The binder covers a patch of strands, loops and a short helical stretch on the FAD-binding domain of VuuB, the ferric vulnibactin reductase of Vibrio vulnificus. On this surface, acidic side chains lie among small and aliphatic ones.

Target sequence: VYPMLLDFVRKETISKNLLRVTLTGEDLIGFPEDQNGSHIKVFFPNQASGILQLPVREGDNVIWPEHKPVPRAYSVRQYRAAVNELDIDFVTHGEETPGGGWALKADIGSQIGLIGPAGPDPLI

The binder is a 115-residue nanobody, starting from this sequence: QLQLVESGGGLVQAGGSMRLSCAASRNGDSSSIGWHRQAPGKQRELVAKILVGRELYADSVKGRFTISRDNTKNTVYLQMNSLKVEDTAVYYCAARGKGQPPEYWGQGTQVTVSS

Backbone model:
């Protein structure tokens, strides 16, 4: 299993410190339905470079990229298969955090990597 | 190795139209292909992108620009209508295959919109 690459579609302020971000992408097609609350791991762009690169599995080895992504645990808010959209809720505490900060700055063109849904997740 | 060549840029008056082309050097299995632009002194930004079953546009161009693909010619187009001076930039074509392959970029084509 390797990370999906997902594109930002839109975001919505749910409350003062909670943003709902909607994502899509070809890799998302076939994501299982009825996974609300399931565990996922999200890969955010490297904080120093702002570049998103994802690890690649070759055989039994994981090859980490030059611009290492920042992994963080999240939960599926909702997947809508009819339109191939995945919602993730982000708790925000200013722009400097890898996940909440990314969500605050996200716009068309922003991307993340995603692994899941699954139980306990090995670091990829 | 995928190579991308942009063409169609140049000078155009505000309010005018222009079509950019991005030719791929080989039979493309690209899962996404799109246009980015970089204005002087600014960071490169996504303009439009074709995904499976969906097209994405930056808010600043929505309703004015249309991205399309001709698979028989391995070519992607960006139709730009109602051009504004703010659309002046170097426009780059970029493509990605399925999964994690590296993104490939063209060398860019200059679009200059005069008032």
């Amino acid at each position: 299993v390797y990370p999906m690459l997902l594109d930002f579609v839109r975001k919505e302020t749910i409350s003062k410190n909670l943003l709902r971000v909607t994502l899509t992408g070809e890799d998302l097609i076939g994501f299982p339905e009825d996974q609300n609350g399931s565990h996922i791991k999200v890969f955010f762009p490297n904080q120093a470079s702002g570049i998103l690169q994802l690890p690649v599995r070759e055989g039994d080895n994981v090859i980490w990229p030059e611009h290492k992504p920042v992994p963080r645990a999240y939960s599926v808010r909702q997947y809508r298969a009819a339109v191939n959209e995945l919602d993730i809720d982000f708790v925000t505490h200013g722009e400097e955090t890898p996940g909440g900060g990314w969500a605050l700055k996200a716009d068309i063109g922003s991307q993340i990597g995603l692994i899941g849904p699954a139980g306990p997740d090995p670091l990829i | 190795q995928l190579q991308l060549v942009e063409s169609g840029g140049g000078l155009v008056q505000a309010g005018g139209s222009m079509r950019l082309s991005c030719a791929a050097s080989r039979n493309g299995d690209s899962s996404s292909i799109g246009w980015h632009r970089q204005a002087p002194g600014k960071q490169r930004e996504l303009v439009a992108k074709i995904l499976v079953g969906r097209e994405l546009y930056a808010d600043s161009v929505k309703g004015r620009f249309t991205i399309s693909r001709d698979n028989t010619k391995n070519t992607v187009y960006l139709q730009m209508n109602s051009l504004k001076v703010e659309d002046t930039a170097v426009y780059y074509c970029a493509a990605r295959g399925k999964g994690q392959p590296p993104e490939y970029w063209g060398q860019g084509t200059q679009v200059t919109v005069s008032s």

Nothing here is measured in a lab: every structure is computed, and every effect is judged from the predicted interface. Numbering runs sequentially along each chain, not by an antibody scheme. Each mutant is built on and compared with the incumbent, the best design so far.

## V52N+G99H

In CDR2, V52 rests against target E26 and I29, while G99 in CDR3 grazes target Y2 and D27. Is V52N+G99H predicted to bind more strongly or more weakly than the start?

More weakly, and it cannot be placed reliably on the target. Polar asparagine may suit target I29 poorly, though the histidine could also be responsible.

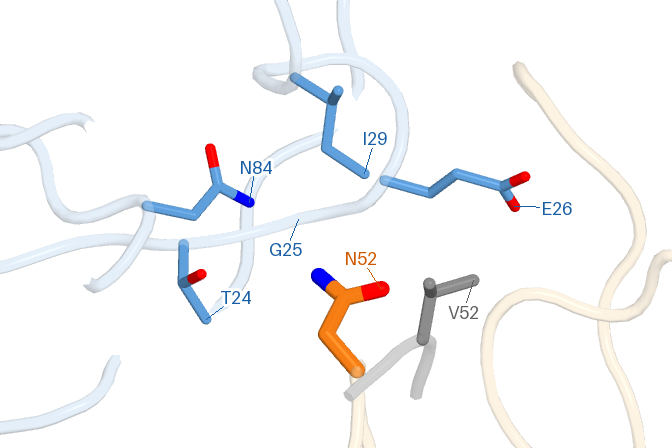
V52N is shown near target E26 and I29, with the old side chain gray, the new one orange and target residues blue. Here and below, any dashes link polar atoms that lie close in one sampled model; the text goes by what most predictions agree on, which may be fewer bonds.

## S31R+V52Y

S31 in CDR1 touches target E26, and V52 touches target E26 and I29. Is predicted binding lower or higher after S31R+V52Y?

Lower, with no dependable binding position. Both side chains grow and may crowd the target around E26.

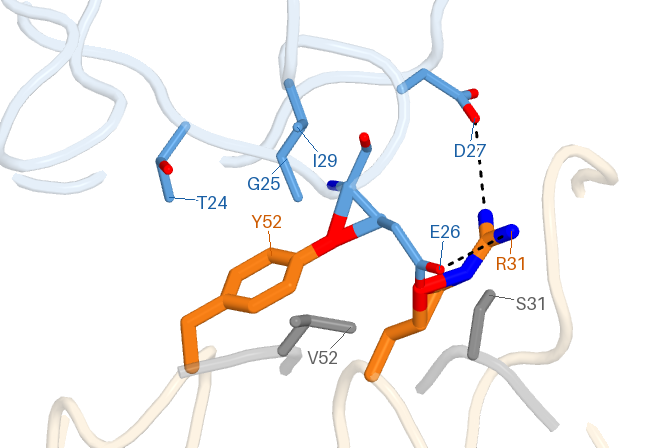
S31R and V52Y appear with target G25, E26, D27 and I29.

## S32Y+P101L

Neither S32 in CDR1 nor P101 in CDR3 keeps a steady contact with the target. Does S32Y+P101L help or hurt?

It is predicted to hurt, and the placement becomes uncertain. The contacts do not explain why, although either loop might change shape.

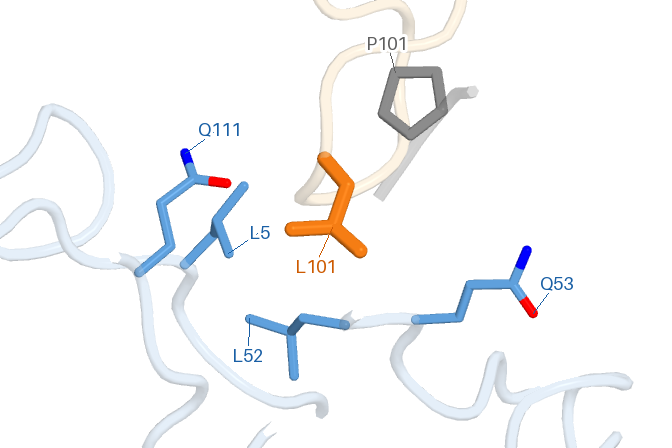
P101L is overlaid on the incumbent's pose, with target L5, L52, Q53 and Q111.

## S31R+K49H

S31 lies against target E26, and K49 in CDR2 forms a salt bridge with target D7. Would S31R+K49H make the binder better?

Probably not; predicted binding looks unchanged, so the start stays. In a shifted pose, R31 forms a salt bridge with target E26. H49 only brushes target D7, which now pairs with binder R96 of CDR3, and R96 also reaches target Q111. Contacts with target G109 and I29 disappear, as does the close approach of binder D59 to like-charged target D107. Gains and losses may cancel.

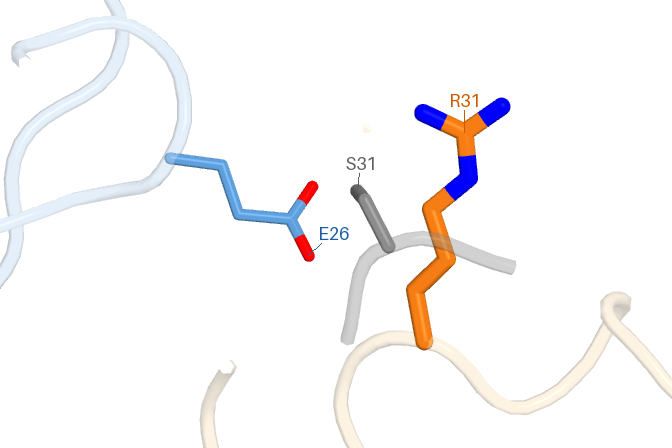
S31R is drawn beside target E26.

## R54L+Q100V

R54 in CDR2 lies against target T24 and E85, forms a salt bridge with the latter and hydrogen-bonds to the backbone of target V83. Q100 in CDR3 skims target Y2. Is R54L+Q100V a stronger or weaker binder than the incumbent?

Weaker, by prediction, and its position is unresolved. Leucine cannot make arginine's polar bonds, a plausible cause that this pair does not isolate.

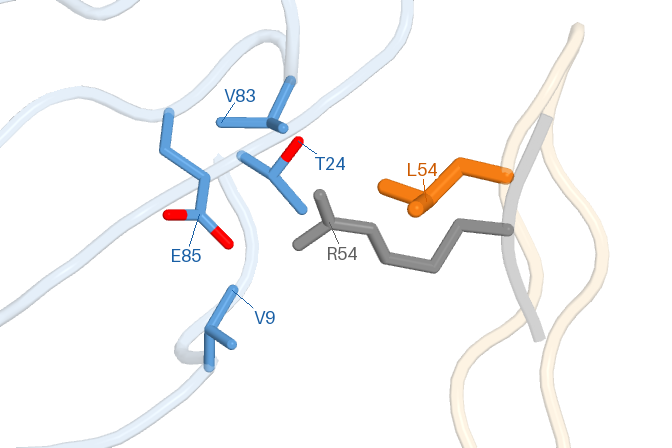
R54L appears among target V9, T24, V83 and E85.

## R54L+Q100L

Again R54 starts out bonded to target V83 and E85, with Q100 just reaching target Y2. Is computed binding lower or higher after R54L+Q100L?

Lower, with no trustworthy pose. A different hydrophobic side chain at position 100 brings no rescue, which casts suspicion on the shared R54L.

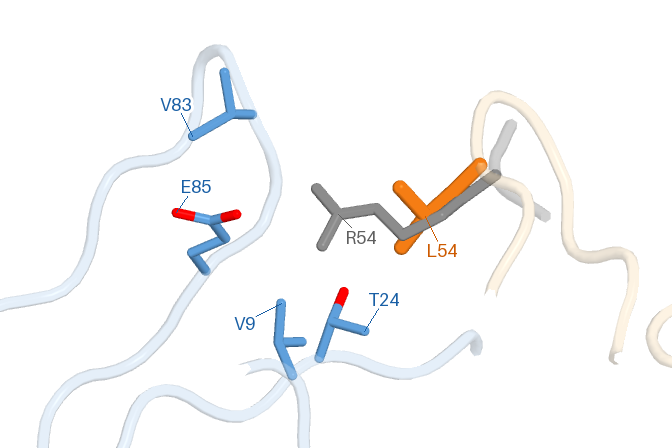
The R54L substitution of this pair is shown with target V9, T24, V83 and E85.

## R54L

Now only R54, the partner of target T24, V83 and E85, changes. Does R54L alone help or hurt?

It hurts predicted binding and leaves the pose in doubt. R54L is therefore enough to do harm, probably because a shorter, uncharged side chain cannot pair with target E85 or donate a hydrogen bond to the backbone.

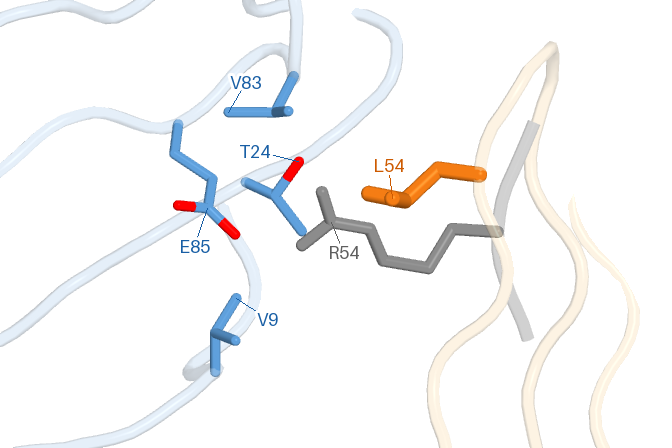
R54L alone is drawn with target V9, T24, V83 and E85.

## Q100M

Q100 makes only glancing contact with target Y2. Would Q100M improve the binder?

Probably not; the prediction is about level, and the start remains the incumbent. M100 settles against target V56, but this hydrophobic contact seems to add little.

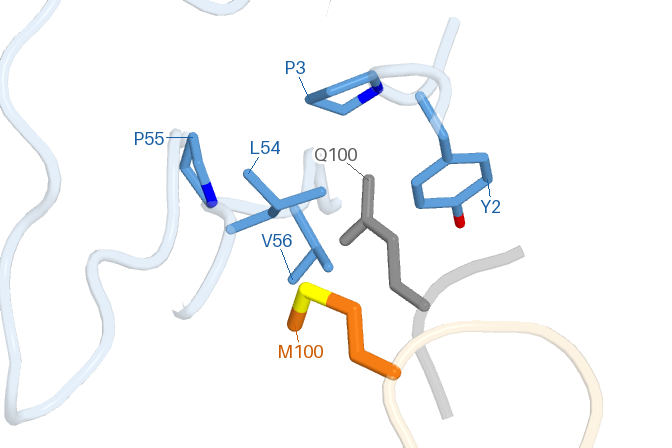
Q100M appears with target Y2, P3, P55 and V56.

## L51A

L51 in CDR2 leans on target D7. Is the L51A mutant expected to be a stronger or weaker binder than the incumbent?

Weaker, with no reliable placement. Alanine's lone methyl group may leave a gap at the interface or give the loop too little support.

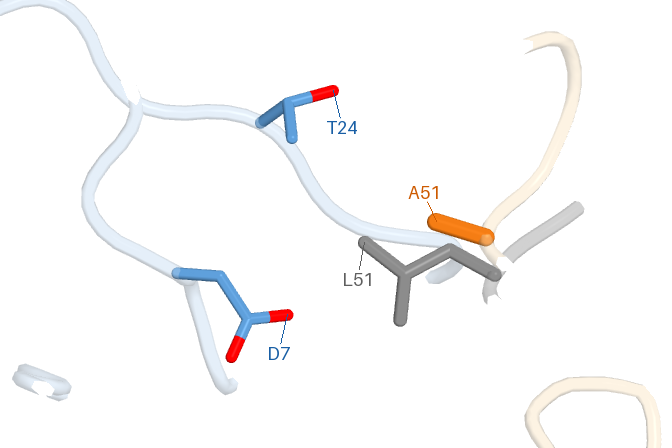
L51A is shown beside target D7 and T24.

## L51V

The same leucine, resting on target D7, now becomes valine. Is predicted binding lower or higher after L51V?

Higher, and this mutant becomes the incumbent. V51 touches target D7, T24 and G25, and binder V52 also reaches G25. Compact, branched valine may let the loop sit closer than leucine does while filling space that alanine cannot.

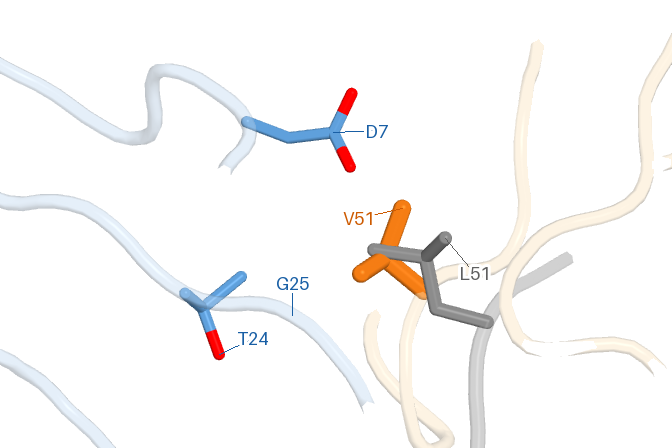
L51V is drawn with target D7, T24 and G25.

## V51R+Q100V

V51 sits against target D7, T24 and G25, while Q100 now brushes target P55 and V56. Does V51R+Q100V help or hurt?

It hurts badly in the prediction, and no convincing pose emerges. Despite the nearby acids, arginine may be too large for this spot, though Q100V could contribute.

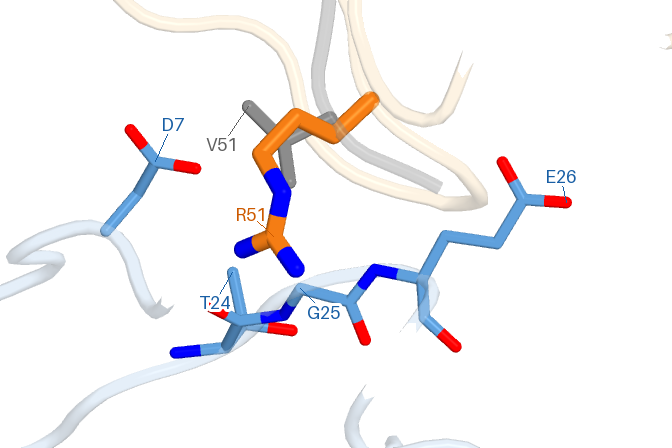
V51R is overlaid on the incumbent's pose, with target D7, T24, G25 and E26.

## Y57V+P101L

Y57 in CDR2 grazes target I108, and P101 grazes target V56. Would Y57V+P101L make the binder better?

Probably, yes: predicted binding improves, and both substitutions are carried forward with L51V. V57 still only skims target I108, and L101 has no lasting contact. Binder V51 loses target T24, and binder V52 loses target G25, so the contacts do not explain the gain.

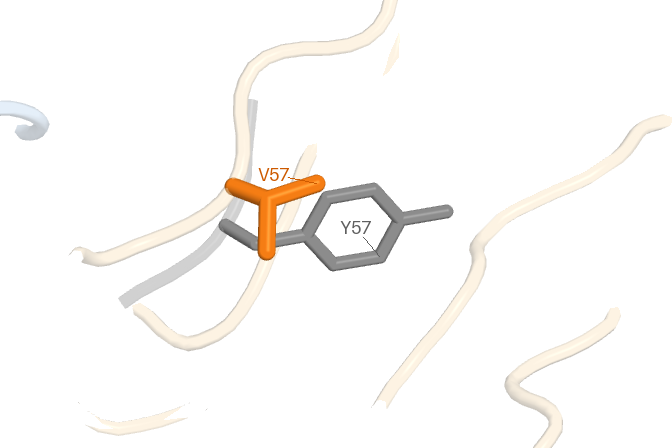
Y57V is shown with no target residue close enough to draw.

## L56E+G99F

In the incumbent, L56 of CDR2 presses against target I108, while G99 has no steady partner. Is L56E+G99F predicted to be a stronger or weaker binder?

Much weaker, and its placement is unreliable. A charged glutamate probably makes a poor neighbour for isoleucine, and phenylalanine might also strain CDR3 where glycine was.

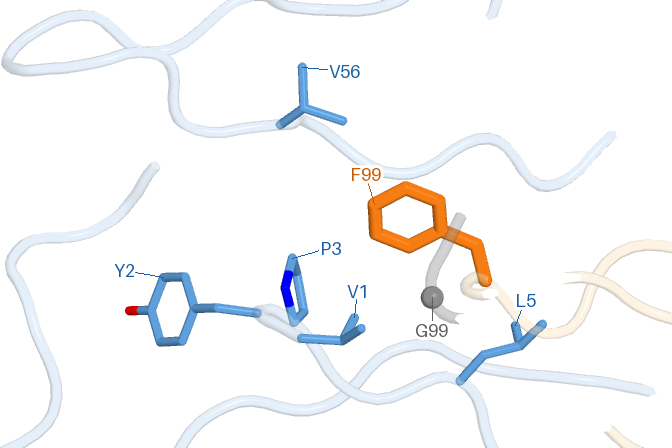
G99F is overlaid on the incumbent's pose, with target Y2, P3, L5 and V56.

## S30F+S31A

In CDR1, S30 has no consistent contact, while S31 touches target E26 and hydrogen-bonds to it. Is modelled binding lower or higher after S30F+S31A?

Higher, so both substitutions join the incumbent. F30 finds no steady partner, A31 stays against target E26 without the hydrogen bond, and K98 in CDR3 gains a salt bridge to that glutamate. Removing the hydroxyl may free it for the lysine, but neither substitution can be credited alone.

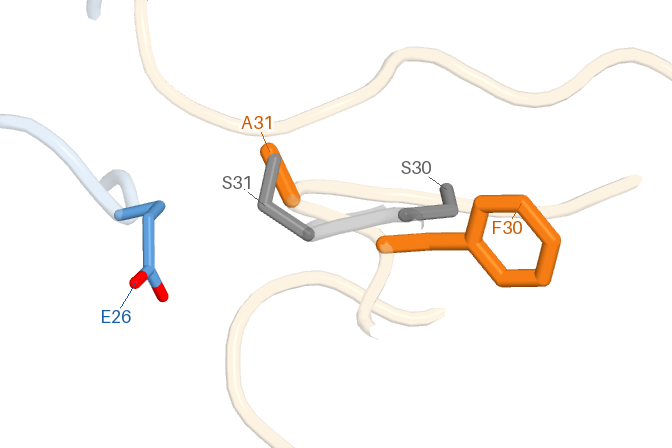
S30F and S31A appear with target E26.

## L56A

L56 still lies against target I108. Does L56A help or hurt?

It is predicted to hurt severely, leaving no dependable pose. This single substitution suggests that leucine's hydrophobic bulk matters here, which also fits the result for L56E+G99F.

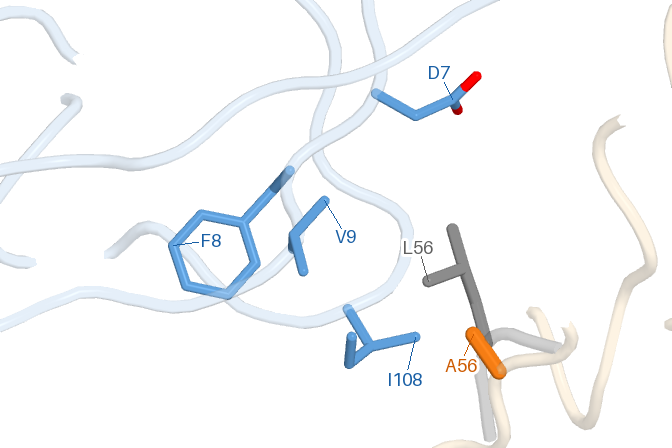
L56A is overlaid on the incumbent's pose, with target D7, F8, V9 and I108.

## V57Y

V57 only just reaches target I108. Would restoring tyrosine with V57Y make the binder better?

Probably not; the prediction is worse, so valine stays. Y57 touches target I108 just as lightly, while binder Q100 loses a hydrogen bond to the backbone of target P3. Valine thus contributes in its own right, perhaps indirectly through how the nanobody sits.

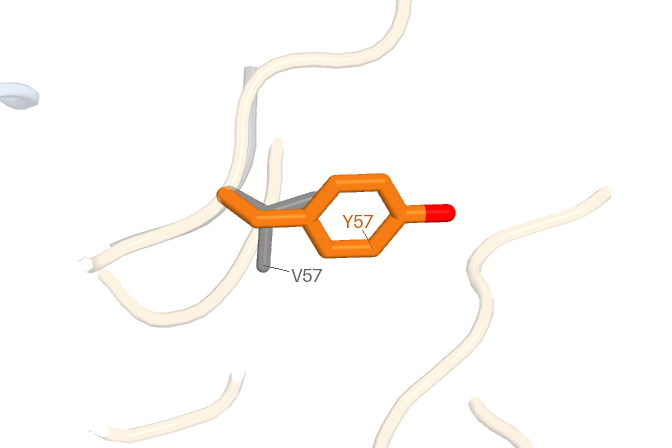
V57Y is shown without target residues, as none is near enough to draw.

## R54N+R96Y

R54 now touches target V9 and keeps its bonds to target E85 and V83, close to like-charged target R10. R96 rests on target L5 and forms a salt bridge with target D27. Is R54N+R96Y a stronger or weaker binder than the incumbent?

Far weaker, as computed, with no credible placement. Removing both positive charges probably leaves their acidic partners unpaired, though each substitution's share is unknown.

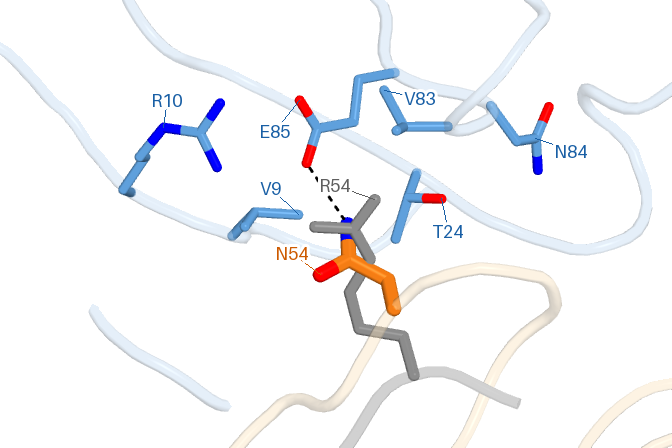
R54N appears with target V9, R10, V83 and E85.

## What the target favors

The best design overall is S30F+S31A+L51V+Y57V+P101L. It is predicted to bind far better than the start, with moderate confidence in its modelled interface.

Its sequence: QLQLVESGGGLVQAGGSMRLSCAASRNGDFASIGWHRQAPGKQRELVAKIVVGRELVADSVKGRFTISRDNTKNTVYLQMNSLKVEDTAVYYCAARGKGQLPEYWGQGTQVTVSS

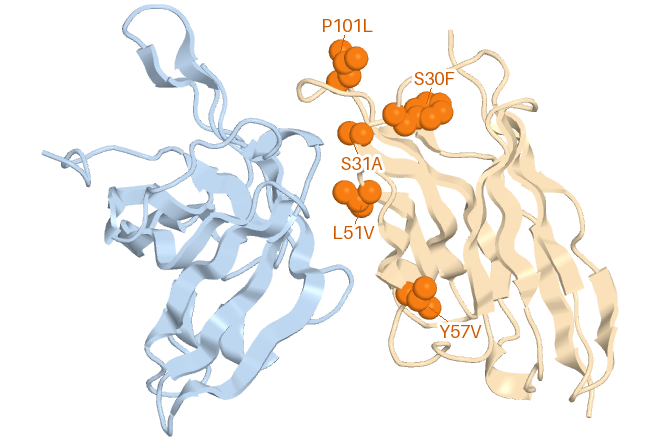
The whole final complex shows the target in pale blue, the binder in pale orange and side chains that differ from the start as orange spheres.

The predictions favor an interface carried largely by CDR2. They call for arginine at binder position 54, bonding to target E85 and the V83 backbone, and leucine at 56 against target I108. Valine outranks both leucine and alanine at 51, beside target G25, and outranks tyrosine at 57 despite scant contact.

With less direct evidence, they favor valine at 52 against target E26 and I29, and F30 together with A31. The best model also sets positive side chains against the target's acids: binder K49 with D7, R96 with D27 and K98 with E26.

The predictions argue against removing the charge at 54 or trimming 51 or 56 to alanine. Arginine at 51, asparagine or tyrosine at 52, glutamate at 56 and large rings at 99 also look best avoided, though each is seen only alongside another substitution.